# Fitting a nanobody to an immunity 52 family protein

A phenylalanine sits in a short loop of this target, between a valine and a lysine. That loop and the helical stretches nearby make up the site on an immunity 52 family protein from Gammaproteobacteria.

Target sequence: MRFEDGGALVAAIPDVKPIVIRVIQLAVELWPELDWCVLAPKDHYLRTKVFKDRQTVGWVGFCPHVLRAGDFPSADQLIDIPKRGTLIVSCPQVMDEGKRADVQRVAEIDIKLAELGYLPLFMN

Starting nanobody: QVQLQESGGGLVQPGGSLRLSCAASGSTFSEYYMGWYRQPPGKQREWVATILDNGITFYADSVKGRFAISRDNAKNTVYLQMNDLKPEDTAVYYCNAHWDYDDSWGQGTQVTVSS

Structure prediction before any mutation:
């Protein structure tokens, strides 16, 4: 499952970060077959994603693996979801794909996930 | 759509250096993310390095500090400077260009690191 609405809609909602985190957290907890979930700006998918053939953490992403905080110093938050995996918040505010710091955080996280074998290929 | 051609591969001793080039033909090279991937013998293709359209670079941990990616938009070319080469760097190296929905690959150039 993937939310592709860009930053414009999300950025119009003040204090949206806790809401997005809670909604994705609940979806992951209530839907046992959910295996990857991402919220990211549309242009991130087209232009700023590091790996063409793989998923991305985007701004807020669910990874179905237990992660160690020490492996992800660029992430704003790692939220453990017991028996399911980890919710990754890449940036402290809504990711802006025009902002070098935000793009770099996401790129570093995606790269580390790929090195661990946790960043899946787009299947077919 | 862009067409890519790699060059600069070859046989080199451990500790040596090579510089790979990837020439692009087609339109708007400066808008593409450019990258290098490699496929070691009998293994899956793996990411090596990326340079974004704005010049930001990223590297796989296995090559950080030894490899440097760069681009010359005037020549429509991306480079991979490979220093301190090791036997595990032996692979076919592929150039990749990504822009919007366009995902183009070169045919590859062989790099062999052997004493």
């Amino acid at each position: 499952m993937r939310f592709e609405d860009g930053g414009a809609l999300v950025a119009a909602i003040p204090d949206v970060k806790p809401i997005v985190i809670r909604v994705i957290q609940l979806a992951v907890e209530l839907w046992p077959e959910l295996d990857w979930c991402v919220l990211a700006p549309k242009d991130h998918y087209l232009r700023t994603k590091v790996f063409k053939d793989r998923q991305t953490v985007g701004w807020v992403g669910f990874c179905p693996h237990v992660l160690r905080a020490g492996d992800f110093p660029s992430a704003d938050q790692l939220i453990d979801i017991p028996k399911r995996g980890t919710l990754i918040v890449s940036c402290p505010q809504v990711m802006d794909e025009g902002k070098r710091a935000d793009v770099q955080r996401v790129a570093e996280i995606d790269i580390k996930l790929a090195e661990l074998g946790y960043l899946p290929l787009f299947m077919n | 759509q862009v067409q890519l051609q790699e060059s600069g591969g070859g046989l080199v001793q451990p500790g040596g250096s090579l510089r790979l080039s990837c020439a692009a033909s087609g339109s708007t090279f400066s808008e593409y993310y450019m990258g290098w991937y490699r496929q070691p013998p009998g293994k899956q293709r793996e990411w090596v390095a990326t340079i974004l359209d704005n010049g930001i670079t990223f590297y796989a941990d296995s090559v950080k500090g030894r490899f440097a990616i760069s681009r010359d938009n005037a020549k429509n070319t991306v480079y991979l400077q490979m220093n301190d080469l090791k036997p595990e760097d032996t692979a076919v190296y592929y150039c990749n260009a990504h822009w919007d929905y366009d995902d183009s690959w070169g045919q590859g150039t062989q790099v062999t690191v052997s004493s």

Every structure and outcome here is computed, and nothing has been measured. Each variant is compared with the reference, the best design so far. Mutations are always in the nanobody, and numbering runs sequentially along each chain, without an antibody scheme.

## 1. Y33Q+F58H

Per the run, Y33Q+F58H appears to compromise predicted binding. Aromatic residues in CDR1 and CDR2 become smaller and more polar. Neither this variant nor the starting design docks convincingly, so contacts cannot explain the difference.

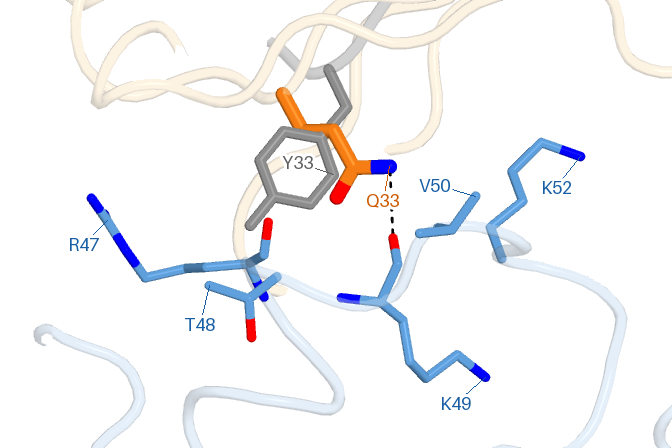
Y33Q beside target residues R47 to K52, with the old side chain gray, the new one orange and the target's residues blue. Here and below, any dashes link polar atoms that lie close in one sampled model; a bond that most other predictions lack is treated as absent in the text.

## 2. I56L

I56L — predicted call: better. The nanobody now takes a well-defined pose, with this CDR2 leucine resting on the target's helical R100 and V103. Leucine branches farther from the backbone than isoleucine, which may suit the surface formed by the valine and the arginine's hydrocarbon stem. This becomes the reference.

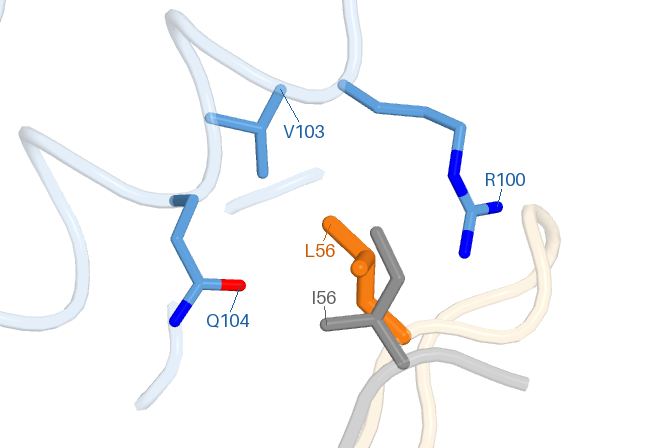
I56L with target residues R100, V103 and Q104.

## 3. T50M

The T50M variant is predicted to associate less readily than the reference. In CDR2, threonine touches the target's V50 and hydrogen-bonds to its backbone. The longer methionine keeps the touch but loses the bond, and the pose moves. Nanobody D100 gains a salt bridge to target R47, while nanobody Y33, W47 and L52 come away from target K52, V50 and T48, respectively.

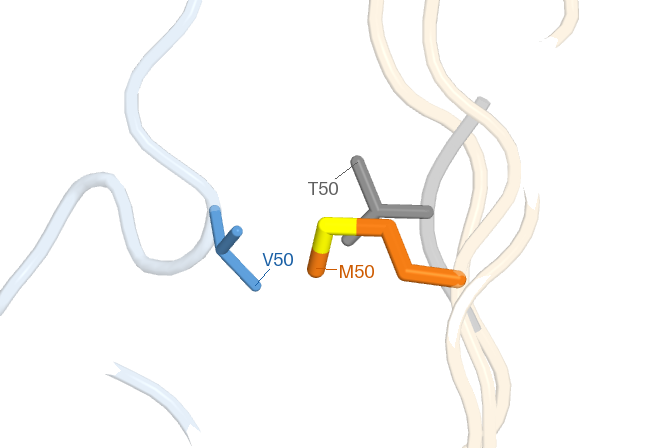
T50M with the target's V50.

## 4. E31P+N54A+F58L

E31P+N54A+F58L: a far worse binder, as modelled. In the reference, CDR1's E31 only grazes target R47, while in CDR2 the N54 backbone bonds to target R100 and F58 lies against target V50, Q104, A107 and I111. The variant has no reliable pose. Losing that broad ring is a plausible cause, but the mutations cannot be separated.

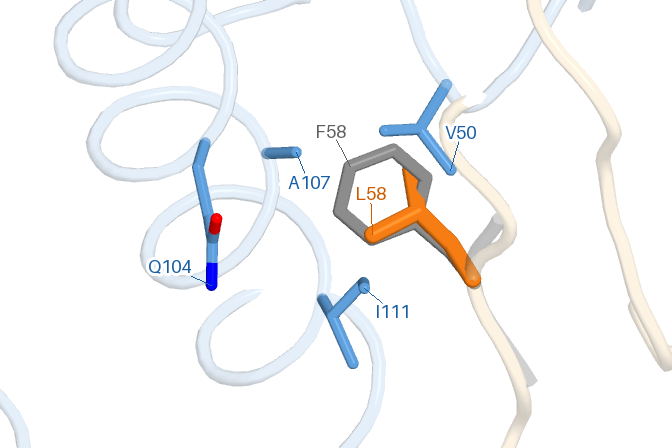
F58L with target residues V50, Q104, A107 and I111.

## 5. E31D+T50I

E31D+T50I appears to weaken binding in the prediction, and the pose becomes uncertain. Aspartate shortens a side chain that hardly reaches target R47. Isoleucine keeps threonine's branching but adds bulk and lacks the hydroxyl that bonds to target V50, making it the likelier suspect.

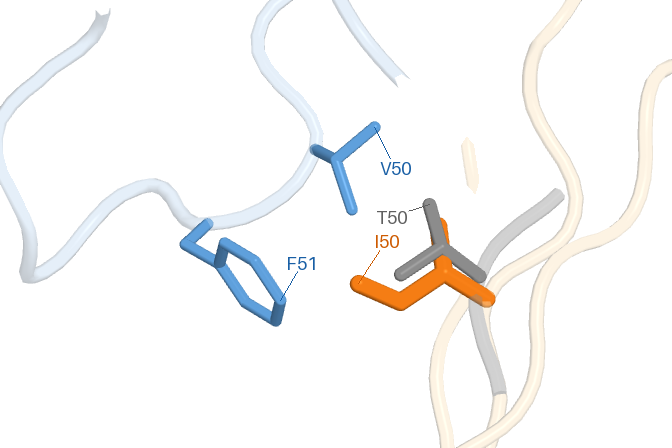
T50I with target residues V50 and F51.

## 6. G55E+F58Y+D103W

G55E+F58Y+D103W — computed call: far worse. No dependable pose remains. Glutamate replaces a CDR2 glycine with no lasting target contact, tyrosine brings a hydroxyl to F58's largely nonpolar patch, and tryptophan removes CDR3's salt bridge from D103 to target K52. Any of these could contribute.

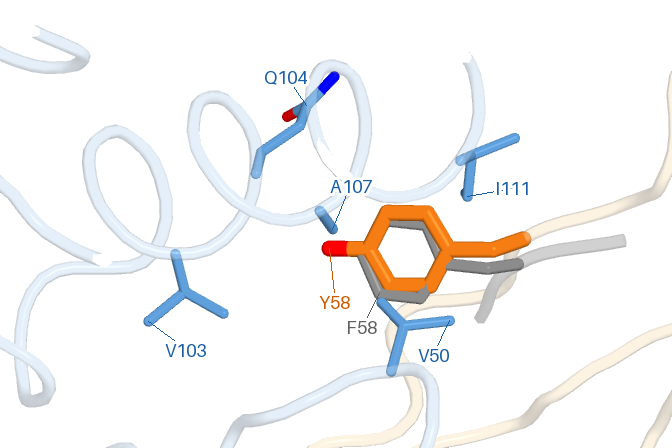
F58Y with target residues V50, V103, Q104, A107 and I111.

## 7. T50L

With T50L, the nanobody is expected to associate much less readily, and it no longer docks convincingly. Like methionine and isoleucine, leucine is larger than threonine and has no hydroxyl. The spot beside target V50 seems to prefer a small, polar side chain.

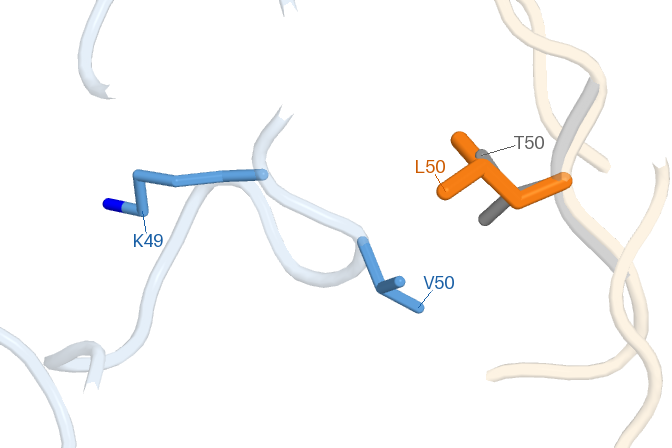
T50L laid onto the earlier design's pose, with target residues K49 and V50.

## 8. L56F

L56F: a worse predicted binder. Leucine's fit against target R100 and V103 gives way to an uncertain pose. Phenylalanine is also hydrophobic, so shape probably matters here more than greasiness alone.

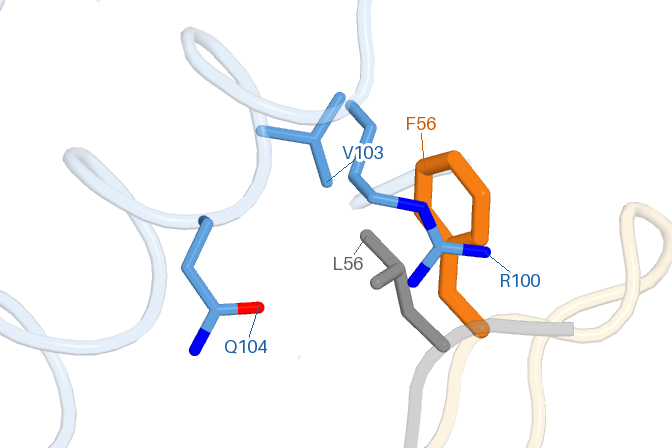
L56F with target residues R100, V103 and Q104.

## 9. Y101L

Y101L appears to boost modelled binding. Neither side chain at this CDR3 position touches the target consistently, so the contacts leave the gain unexplained. The leucine joins L56 in the new reference.

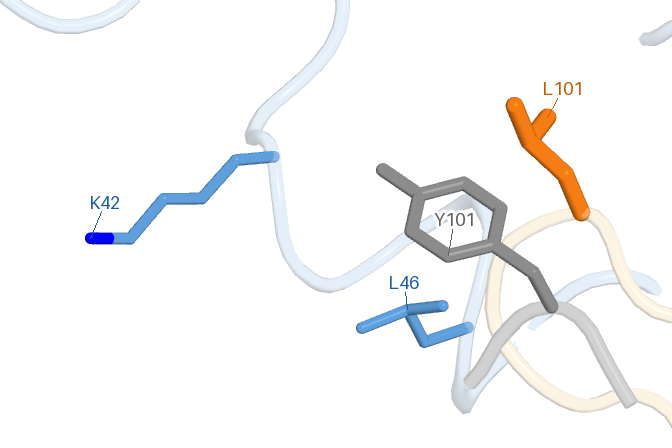
Y101L with target residues K42 and L46.

## 10. D103E

D103E — predicted call: worse. In the current reference D103 has no persistent target contact, and glutamate finds none either. The losses are in the nanobody's framework: Y37 gives up hydrogen bonds to target D53 and the K52 backbone, and N96 leaves target K52. The effect looks indirect.

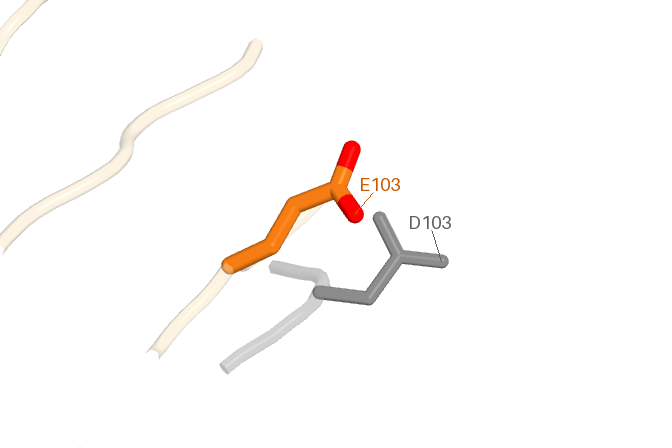
D103E, with the old binder laid onto the new pose and no target residue close enough to draw.

## 11. L101Y+D103E

The L101Y+D103E variant is computed to associate less readily than the reference. Neither position holds on to the target, before or after. Nanobody Y37 and N96 lose the same contacts as with D103E alone, so restoring the tyrosine does not rescue them.

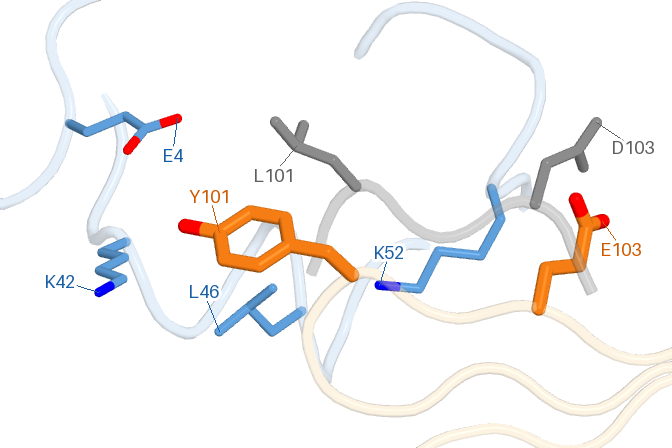
L101Y+D103E with target residues E4, K42, L46 and K52.

## 12. W99Y+D100E

W99Y+D100E: a far worse binder in the prediction. Both original CDR3 residues merely brush target L46, yet a smaller ring and a longer acid leave no trustworthy pose. Such light contacts do not account for the drop, and neither mutation can be singled out.

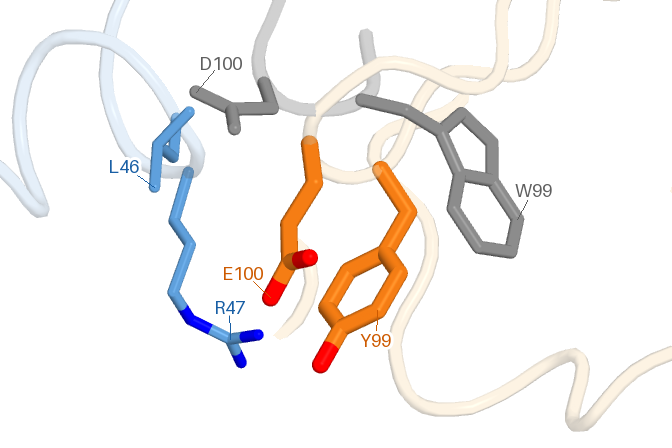
W99Y+D100E with target residues L46 and R47.

## 13. Y33N+D53S+D103E

Per the run, Y33N+D53S+D103E appears to improve predicted binding. Y33 lay against target K49 and K52, whereas the compact asparagine hydrogen-bonds to the target's R47 backbone. In CDR2, serine trades D53's salt bridge with R47 for a faint touch, and E103 now rests on target K52.

Nanobody L56 also reaches target Q104, and D100 bonds through its backbone to target L46 and K52. Nanobody Y37 loses its bonds, and T50 loses its bond to target V50, so that one is evidently dispensable here. D103E ranked lower alone, which suggests its effect depends on its company. All three mutations carry forward.

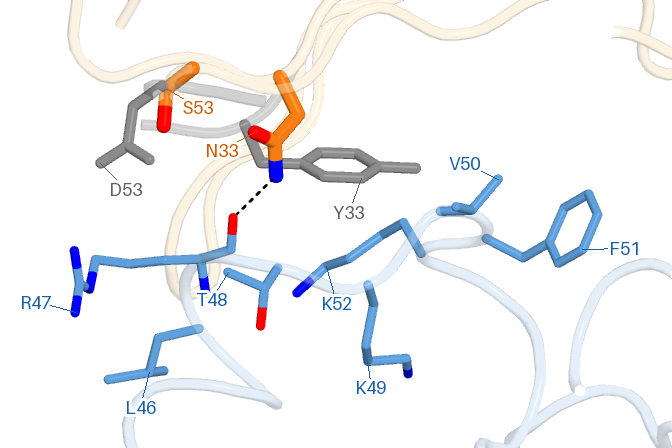
Y33N and D53S with target residues L46 to K52.

## 14. F58P

F58P — modelled call: far worse. The ring bridging target V50, Q104, A107 and I111 is gone, and so is any clear pose. Proline covers less surface and constrains the backbone. This single mutation supports the idea that the patch suits phenylalanine's broad, nonpolar face.

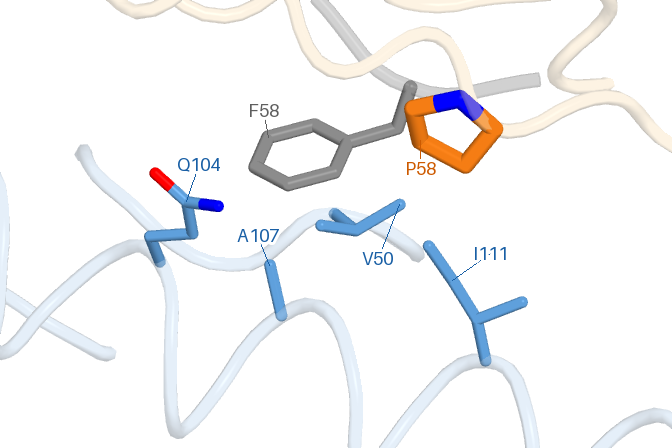
F58P with target residues V50, Q104, A107 and I111.

## 15. N33Y+L56I+E103S

The N33Y+L56I+E103S variant is predicted to associate far less readily. Tyrosine skims target L46 to K49 without asparagine's hydrogen bond, isoleucine misses target Q104, and serine lets go of target K52. The pose shifts, separating nanobody W47 from target V50 and breaking the backbone bonds from N54 to target R100 and from D100 to target L46.

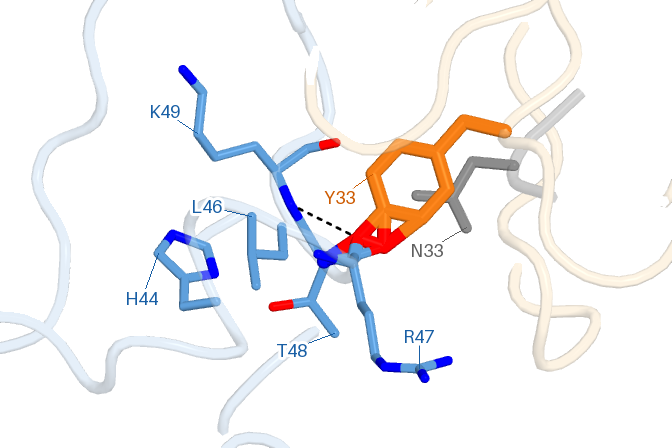
N33Y with target residues H44 and L46 to K49.

## 16. L56I

L56I: a far worse predicted binder. Isoleucine still meets target R100 and V103 but loses Q104. The two side chains are isomers, so this points to the placement of the branch. It also shows that L56I could explain much of the previous variant's drop.

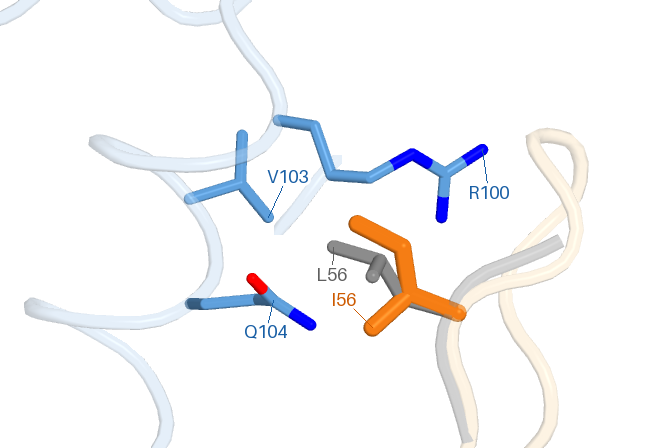
L56I with target residues R100, V103 and Q104.

## 17. H98Y+D100E

H98Y+D100E appears to strengthen computed binding. In CDR3, tyrosine keeps histidine's contact with target K52 and adds a hydrogen bond to the K49 backbone. Glutamate retains the packing and backbone bond with target L46 and drops the bond to K52, but now lies against target R47 and forms a salt bridge with it.

Extra reach plausibly helps both residues, though neither is tested alone. D100E also appeared in the much poorer variant 12, on a different background. Both mutations are kept.

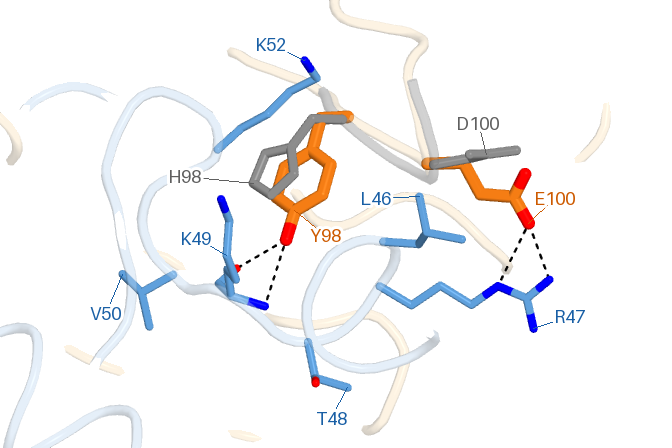
H98Y+D100E with target residues L46 to V50 and K52.

## What this target wants

The best design is variant 17, which carries Y33N+D53S+I56L+H98Y+D100E+Y101L+D103E. It has a confidently modelled interface and is predicted to bind far better than the start.

Final nanobody: QVQLQESGGGLVQPGGSLRLSCAASGSTFSEYNMGWYRQPPGKQREWVATILSNGLTFYADSVKGRFAISRDNAKNTVYLQMNDLKPEDTAVYYCNAYWELDESWGQGTQVTVSS

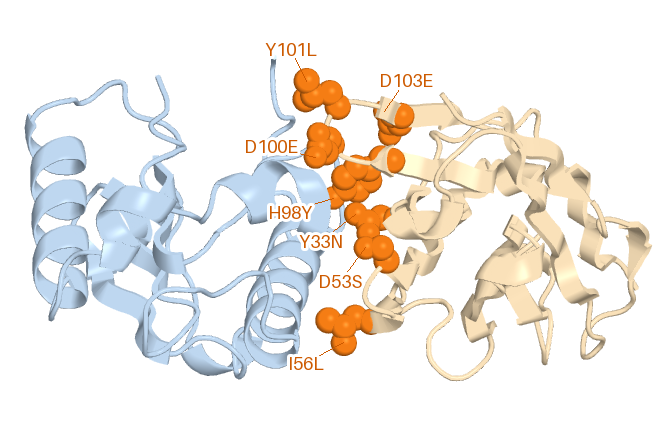
The final complex, with the target pale blue, the nanobody pale orange and side chains that differ from the start as orange spheres.

The predictions favor a closely fitted nonpolar center. Nanobody L56 covers target R100, V103 and Q104, while F58 spans target V50, Q104, A107 and I111. Framework W47 adds contact with target V50, F51 and I111, and the small T50 tucks against target V50.

Around that center, they favor polar partners for the target's backbone and basic side chains. Nanobody N33 bonds to the target's R47 backbone, Y98 to its K49 backbone, and the N54 backbone to its R100. E100 pairs with target R47 and bonds to L46, while Y98 and E103 rest on target K52. Support for N33, Y98 and both glutamates comes only from combined mutations, and L101 helps for reasons the contacts do not reveal.

The models argue against larger hydrophobic residues at nanobody position 50, isoleucine or phenylalanine at 56, and proline at 58. Every other variant replacing F58 also ranks lower, though always with additional mutations. One possible repulsion remains untested, where framework D61 sits close to the target's like-charged E115.